# A nanobody against an Amycolatopsis anti-sigma factor antagonist

A loop isoleucine stands out on this anti-sigma factor antagonist from Amycolatopsis: it offers a binder both a nonpolar side chain and a backbone free to form hydrogen bonds.

Target sequence: MIEGPPARVNFALELTSTGAATVLKAIGEIDASVSGELRDRLAAAIEAGAPVLADLSEVTFCDSTGLTALIHAHRAAVAAGTRFVLVTKQRAVLRPISLLGLAEILEIHPDVEAARTALG

Starting nanobody: EVQLVESGGGLVQPGGSLRLSCAASGRTDRVIYSGWYRQAPGKGRELVAGISSRLGETGYADSVKGRFTISRDNAKNTLYLQMNSLRPEDTAVYYCAFLLRVDFDGGFFSKQYWGQGTLVTVSS

A model of the two together, with the target as the first chain:
């Protein structure tokens, strides 16, 4: 019996700390199969109290469940009195944000250095 | 581009109150978020209170919850921080900041604008 290769992993999530902020880097495609993990990891990072940077620079797809996770993180950060910022230039992320009117809600920077400068 | 001017800082006794104001001028139609930050001597700058523009949701650092209230007058483009029950540890330079959406080739991002700061000293 020959099994084919497993389905390619389309999503990875890496967490690091830079002292002044928690960086959560997402790689690949964000859909319903992973958005719960993304939401939970963002919530935990925000609850820890440091500013949270979601690095989406290598995210190539983000559906409505992914955007919902980002909105939940935004609202959690506001309520906690801390910052939540996104990093991306990817049209796959920027386009859905714009279409759903979230560009006037979410804080977005083109790269990590710009985001760190904005955080102070 | 936006310009921010803070006012209302000063010397106050513990238990006292102050109201800070931040007048904004220029391109204020794309504001995403507005907040007050503070920096005590020898410490980093910290977010004290913020208010989101679209939803009007407010949030506070734990150290000031119940004592400080942020508000915004959109008609005057002015951000306020009402600070009650002040303590010596609230002594800091207070900065207002406005976060704006900026459009560019094929996308958009956010840019933060800062005021010059206003000193608050809480001392008996």
């Amino acid at each position: 019996m020959i099994e084919g290769p497993p389905a390619r992993v389309n999503f990875a999530l890496e967490l690091t700390s830079t002292g002044a902020a928690t960086v959560l880097k997402a790689i690949g495609e964000i859909d319903a199969s992973v958005s719960g993990e993304l939401r939970d990891r963002l919530a935990a990072a925000i609850e820890a109290g440091a500013p949270v940077l979601a690095d989406l620079s290598e995210v190539t797809f983000c559906d409505s469940t992914g955007l919902t996770a980002l909105i939940h993180a935004h609202r959690a950060a506001v309520a906690a009195g801390t910052r939540f910022v996104l990093v991306t230039k990817q049209r796959a992320v920027l386009r859905p944000i714009s279409l759903l009117g979230l560009a006037e809600i979410l804080e977005i920077h083109p790269d990590v250095e710009a985001a760190r400068t904005a955080l102070g | 581009e936006v310009q921010l001017v803070e006012s209302g800082g000063g010397l106050v006794q513990p238990g006292g109150s102050l109201r800070l104001s931040c007048a904004a001028s220029g391109r204020t139609d794309r504001v995403i978020y507005s907040g007050w930050y503070r920096q005590a001597p020898g410490k980093g700058r910290e977010l004290v209170a913020g208010i989101s523009s679209r939803l009007g949701e407010t949030g506070y650092a734990d150290s000031v919850k119940g004592r400080f209230t942020i508000s915004r007058d959109n008609a005057k483009n002015t951000l306020y921080l009402q600070m009650n029950s002040l303590r010596p540890e609230d002594t800091a330079v207070y900065y207002c900041a406005f976060l704006l959406r900026v459009d560019f080739d094929g996308g958009f991002f956010s840019k933060q604008y800062w005021g010059q700061g206003t000193l608050v000293t809480v001392s008996s």

All structures here are predicted, and every verdict on binding is computed from them rather than measured. Numbering is sequential along each chain, with no antibody scheme. Each design is built on and compared with the template, the best design so far.

## The CDR2 and CDR3 faces

Q: How does the starting nanobody respond to G59I in CDR2 and F109W in CDR3?

A: Predicted affinity decreases sharply. Binder G59 grazes target V78, A79 and G81, while binder F109 rests on target H109 and P110. The variant has no reliable pose. Either larger side chain may crowd the interface.

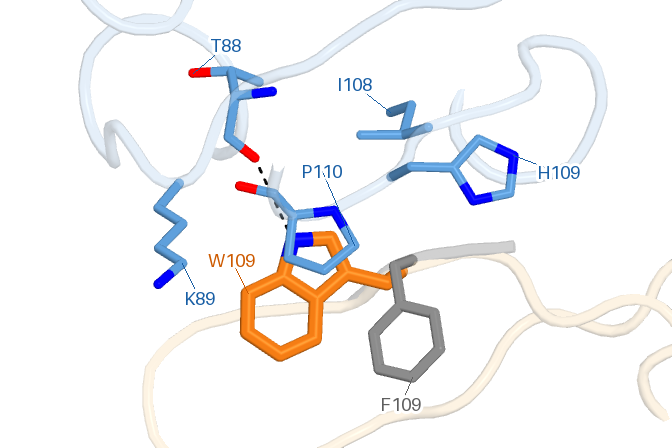
F109W is shown with the old side chain gray, the new one orange, and target residues including H109 and P110 blue. Throughout, dashed lines are the polar contacts of just the one model drawn; the discussion ignores those that don't recur across predictions.

Q: What comes of Y33K in CDR1 with E57K in CDR2?

A: The design scores far below the template and cannot be placed confidently. Binder Y33 only brushes target V78, but binder E57 forms a salt bridge with target R75. Lysine would plausibly turn that attraction into repulsion.

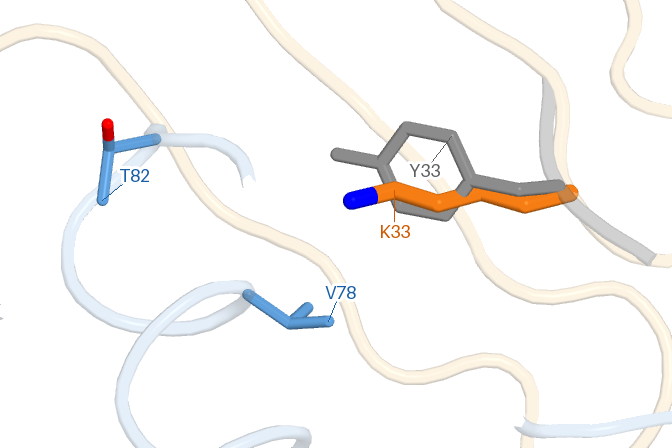
Y33K is laid onto the template's pose beside target V78 and T82.

Q: How do L99D and R101L fare in CDR3?

A: Predicted affinity is much lower, with no dependable pose. Binder L99 lies against target E107, and binder R101 touches target A103 and pairs with E104. Adding an acid and removing a base probably both suit this acidic patch poorly.

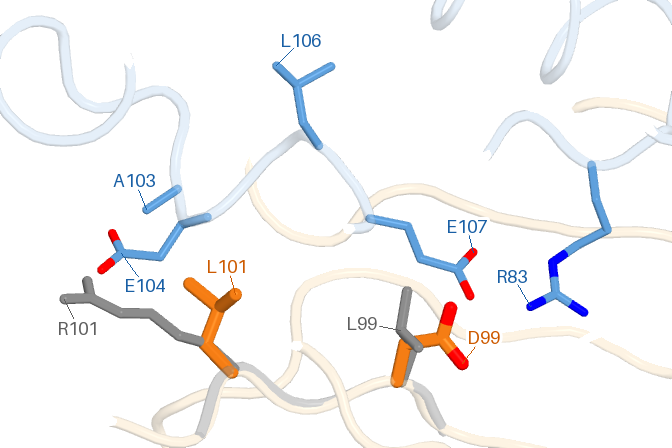
L99D and R101L are overlaid on the template's pose near target A103, E104 and E107.

Q: What about R30I in CDR1 and R54P in CDR2?

A: Predicted affinity decreases. Binder I30 reaches target E104, where arginine had no steady contact. Binder P54 still meets target I105 but cannot donate arginine's hydrogen bond to the target G101 backbone. Elsewhere, binder Q112 gains a hydrogen bond to target R83, and binder S110 loses its bond to target H109. The losses may outweigh the gains.

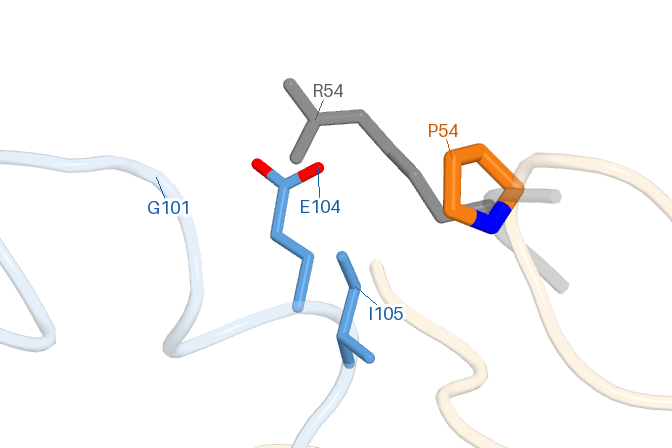
R54P appears with target G101, E104 and I105.

Q: Where does G59I land when paired with F108S in CDR3?

A: It scores far below the template, without a convincing pose. Binder F108 covers a largely nonpolar patch of target L94, I97, S98, A103 and I108. Polar serine may suit it poorly, although G59I could account for the drop.

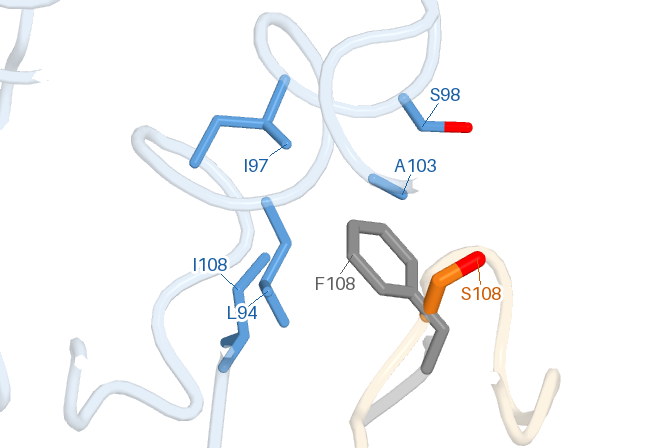
F108S faces target L94, I97, S98, A103 and I108.

Q: What follows from R54I and F109Y?

A: Predicted affinity increases, and this design becomes the template. Binder I54 trades arginine's contacts with target G101 and I105 for packing against E104. Binder Y109 keeps target P110 but loses H109, and binder L55 now leans on target R75. Better CDR2 packing may contribute, but neither mutation is tested alone.

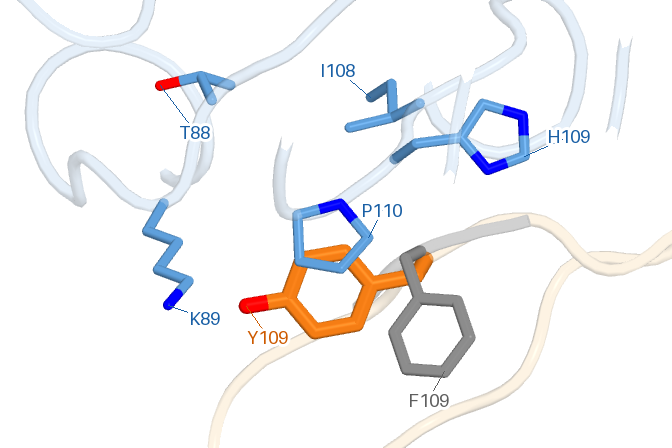
F109Y is drawn with target T88, K89, I108, H109 and P110.

## CDR1 and the backbone pairing of CDR3

Q: How do the CDR1 mutations I32F and Y33M compare with this template?

A: They score far below it. Binder F32 adds target L106 to isoleucine's contacts with E104 and I105, while binder M33 gives up target V78 and merely skims H74. Binder Y37, Y60 and K65 gain contacts with target R83, G81 and A79, respectively. However, binder L55 leaves target R75, and binder R101 loses its salt bridge to target E104, which may matter more.

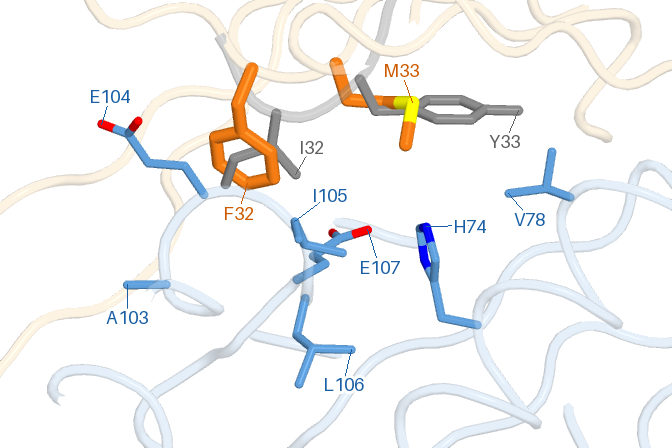
I32F and Y33M are shown near target H74, V78, E104, I105 and L106.

Q: What is the effect of E57D with S110L in CDR3?

A: Predicted affinity decreases steeply, and no trustworthy pose emerges. Binder S110 sits against target E107, pairs backbone to backbone with target I108, and also bonds to that backbone through its hydroxyl. Leucine lacks the hydroxyl, and the shorter binder D57 may struggle to reach target R75.

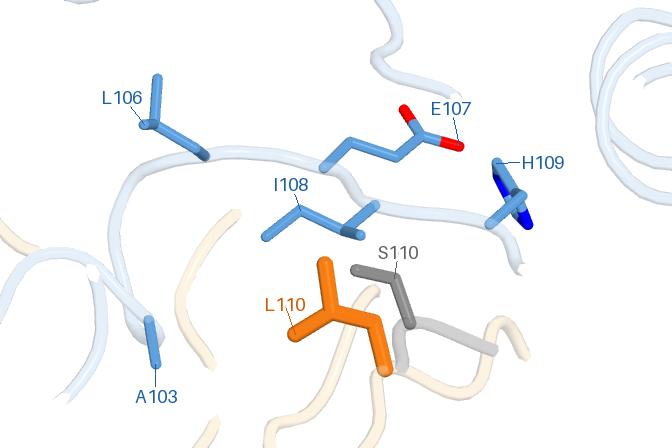
S110L is laid onto the template's pose beside target E107, I108 and H109.

Q: What happens with the polar pair L99Q and S110D?

A: This design scores far below the template, its pose unresolved. Both original residues contact target E107. Aspartate may be repelled there, and glutamine may replace leucine's nonpolar packing poorly.

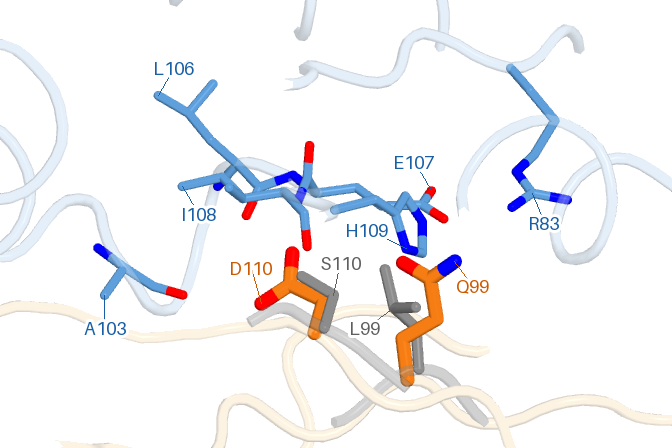
L99Q and S110D are overlaid on the template's pose near target R83, E107 and I108.

Q: And S110L together with I54K?

A: Predicted affinity is far lower, and the binding geometry is uncertain. Binder I54 lies against target E104, where lysine might seem welcome. Suspicion therefore falls on losing serine's bond to target I108, though the effects cannot be separated.

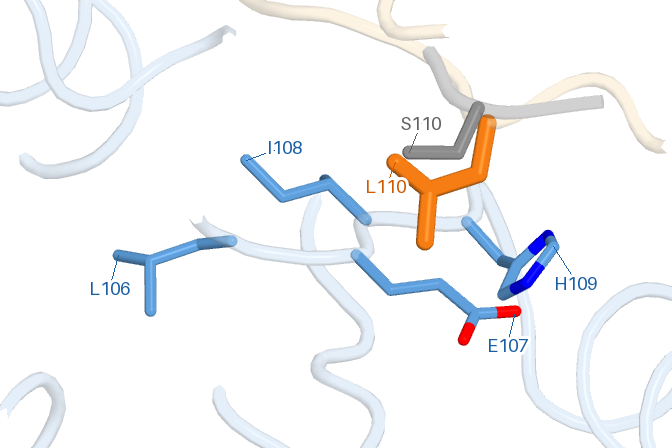
S110L is placed on the template's pose by target L106, E107, I108 and H109.

Q: What do the adjacent mutations Y109R and S110R bring?

A: They bring a large decrease in predicted affinity, with no reliable pose. Although target E107 offers an opposite charge, long arginines probably reproduce neither the ring's packing against target P110 nor serine's close fit at target I108.

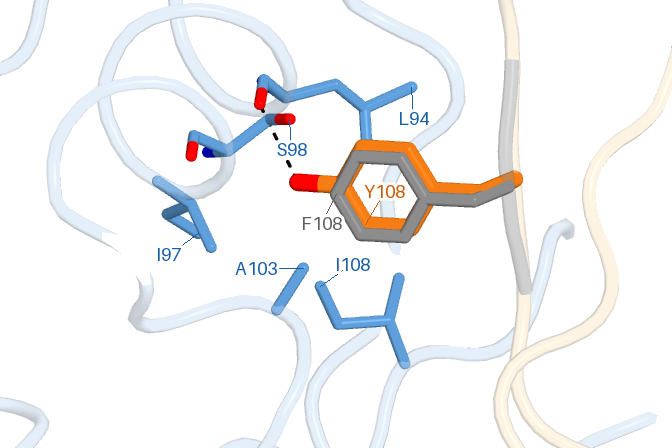
Y109R and S110R appear with target residues including E107, I108 and P110.

## Around the target's acidic patch

Q: How does the template take G59S and R101N?

A: The variant scores far below it and lacks a credible pose. Short, neutral asparagine cannot keep the salt bridge to target E104. Even serine may also crowd glycine's place near target V78, A79 and G81.

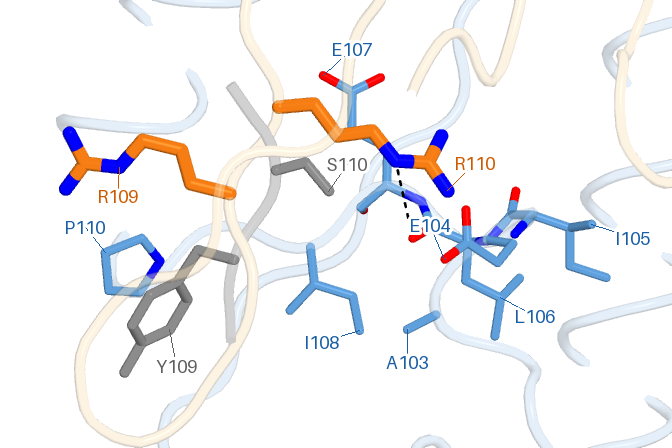
R101N is shown near target S98, A103 and E104.

Q: What results from L99F and Y109G?

A: Predicted affinity decreases greatly, leaving the pose in doubt. Phenylalanine adds bulk where binder L99 meets target E107, and glycine removes the ring resting on target P110. Crowding, lost packing or a looser CDR3 could each be responsible.

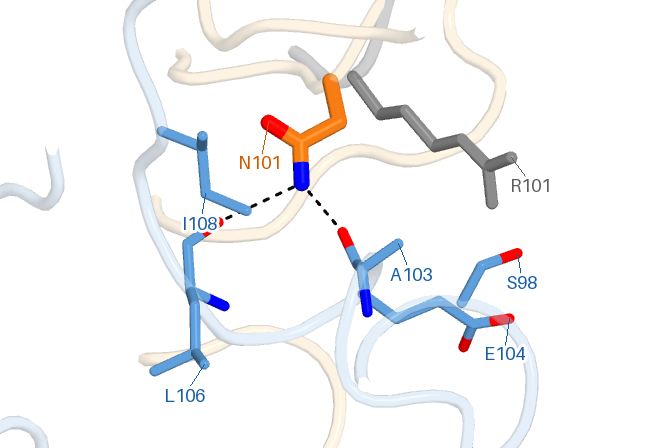
R101N, from the preceding design, is drawn with target A103, E104, L106 and I108.

Q: How do I32K in CDR1 and L55H in CDR2 perform?

A: Predicted affinity is about the same, so the template stays. Binder K32 keeps target E104 but loses I105, and binder H55 exchanges packing on target R75 and I105 for a faint touch on E104. The pose shifts: binder Y33 moves from target V78 to I105, binder L47 from target T82 to V78, and binder Y37 swaps its hydrogen bond to target R83 for packing. These changes may offset one another.

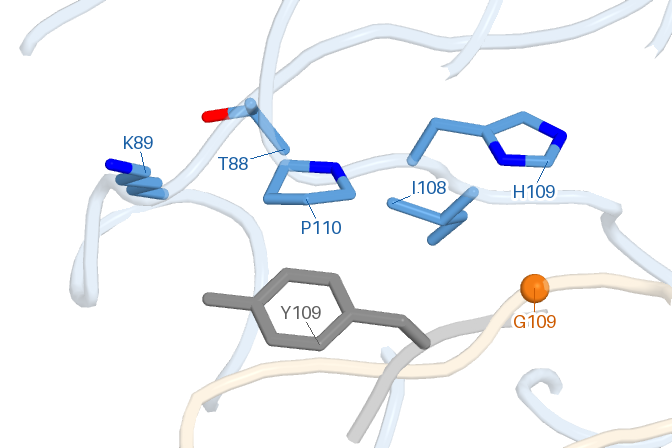
Y109G, from the preceding design, is drawn with target T88, H109 and P110.



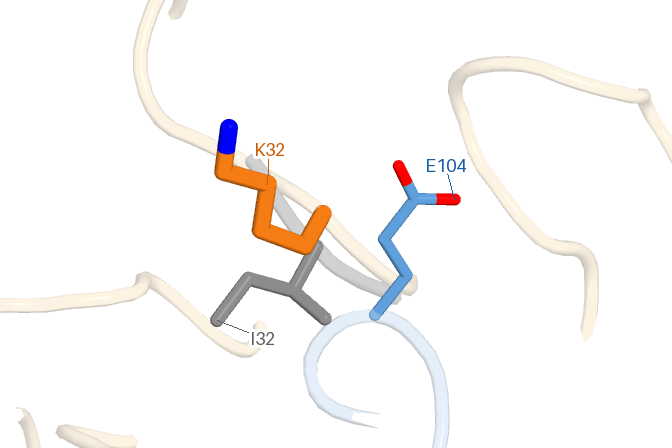
I32K is shown beside target E104, with the old binder laid onto the new pose.

## The CDR3 tip

Q: What do S53V in CDR2 and G107E in CDR3 do?

A: The design scores above the template and replaces it. Binder position 53 has no steady contact before or after. Binder E107 just reaches target R91, suggesting a favorable charge pairing, while binder I32 loses target I105. These contacts do not clearly explain the gain.

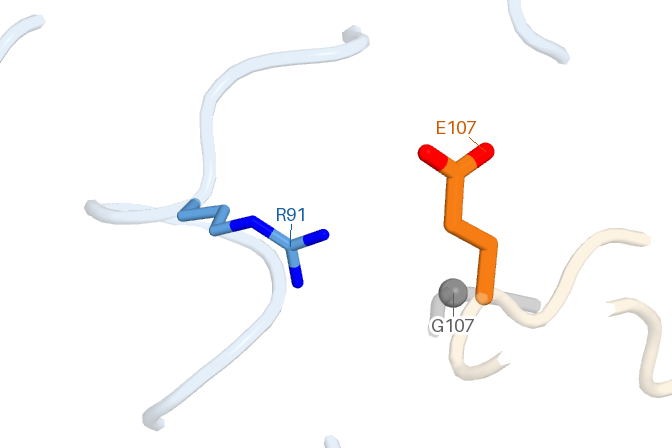
G107E is shown with target R91.

Q: What is the outcome of L99V with F108P?

A: Predicted affinity is higher, and both mutations are kept. Binder V99 still meets target E107, while binder P108 retains only target A103 from phenylalanine's patch. Meanwhile binder E107 settles against target L94, binder Y33 against target R83, and binder Y109 hydrogen-bonds to the target T88 backbone. Proline may shape the loop to seat its neighbors better, though valine could also contribute.

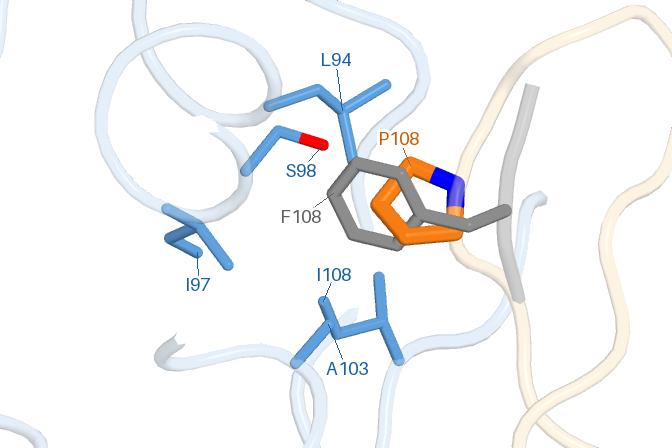
F108P is drawn with target L94, I97, S98, A103 and I108.

## The whole interface

The best design carries S53V, R54I, L99V, G107E, F108P and F109Y. It scores far above the start, with a confidently predicted interface.

Its sequence: EVQLVESGGGLVQPGGSLRLSCAASGRTDRVIYSGWYRQAPGKGRELVAGISVILGETGYADSVKGRFTISRDNAKNTLYLQMNSLRPEDTAVYYCAFVLRVDFDGEPYSKQYWGQGTLVTVSS

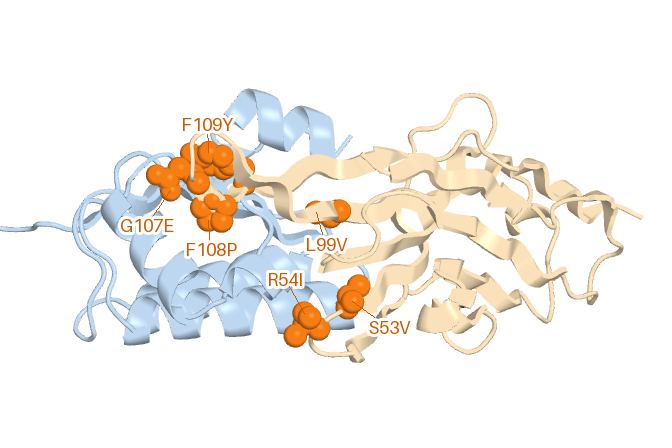
The final complex shows the target pale blue, the binder pale orange, and side chains changed from the start as orange spheres.

Because the mutations come in pairs, preferences at single positions are inferences. The predictions favor a polar core of binder S110 bonded to the target I108 backbone, binder R101 paired with target E104, and binder E57 with target R75. Framework Y37 and L47 hold the region around target R83.

Around that core, they favor aliphatic binder residues at 54 and 99, tyrosine at 109 against target P110, and glutamate at 107 followed by proline near target L94 and A103. They disfavor designs that replace binder S110 or G59, disturb the salt bridges, put polar or aromatic residues at 99, or remove the ring at 109.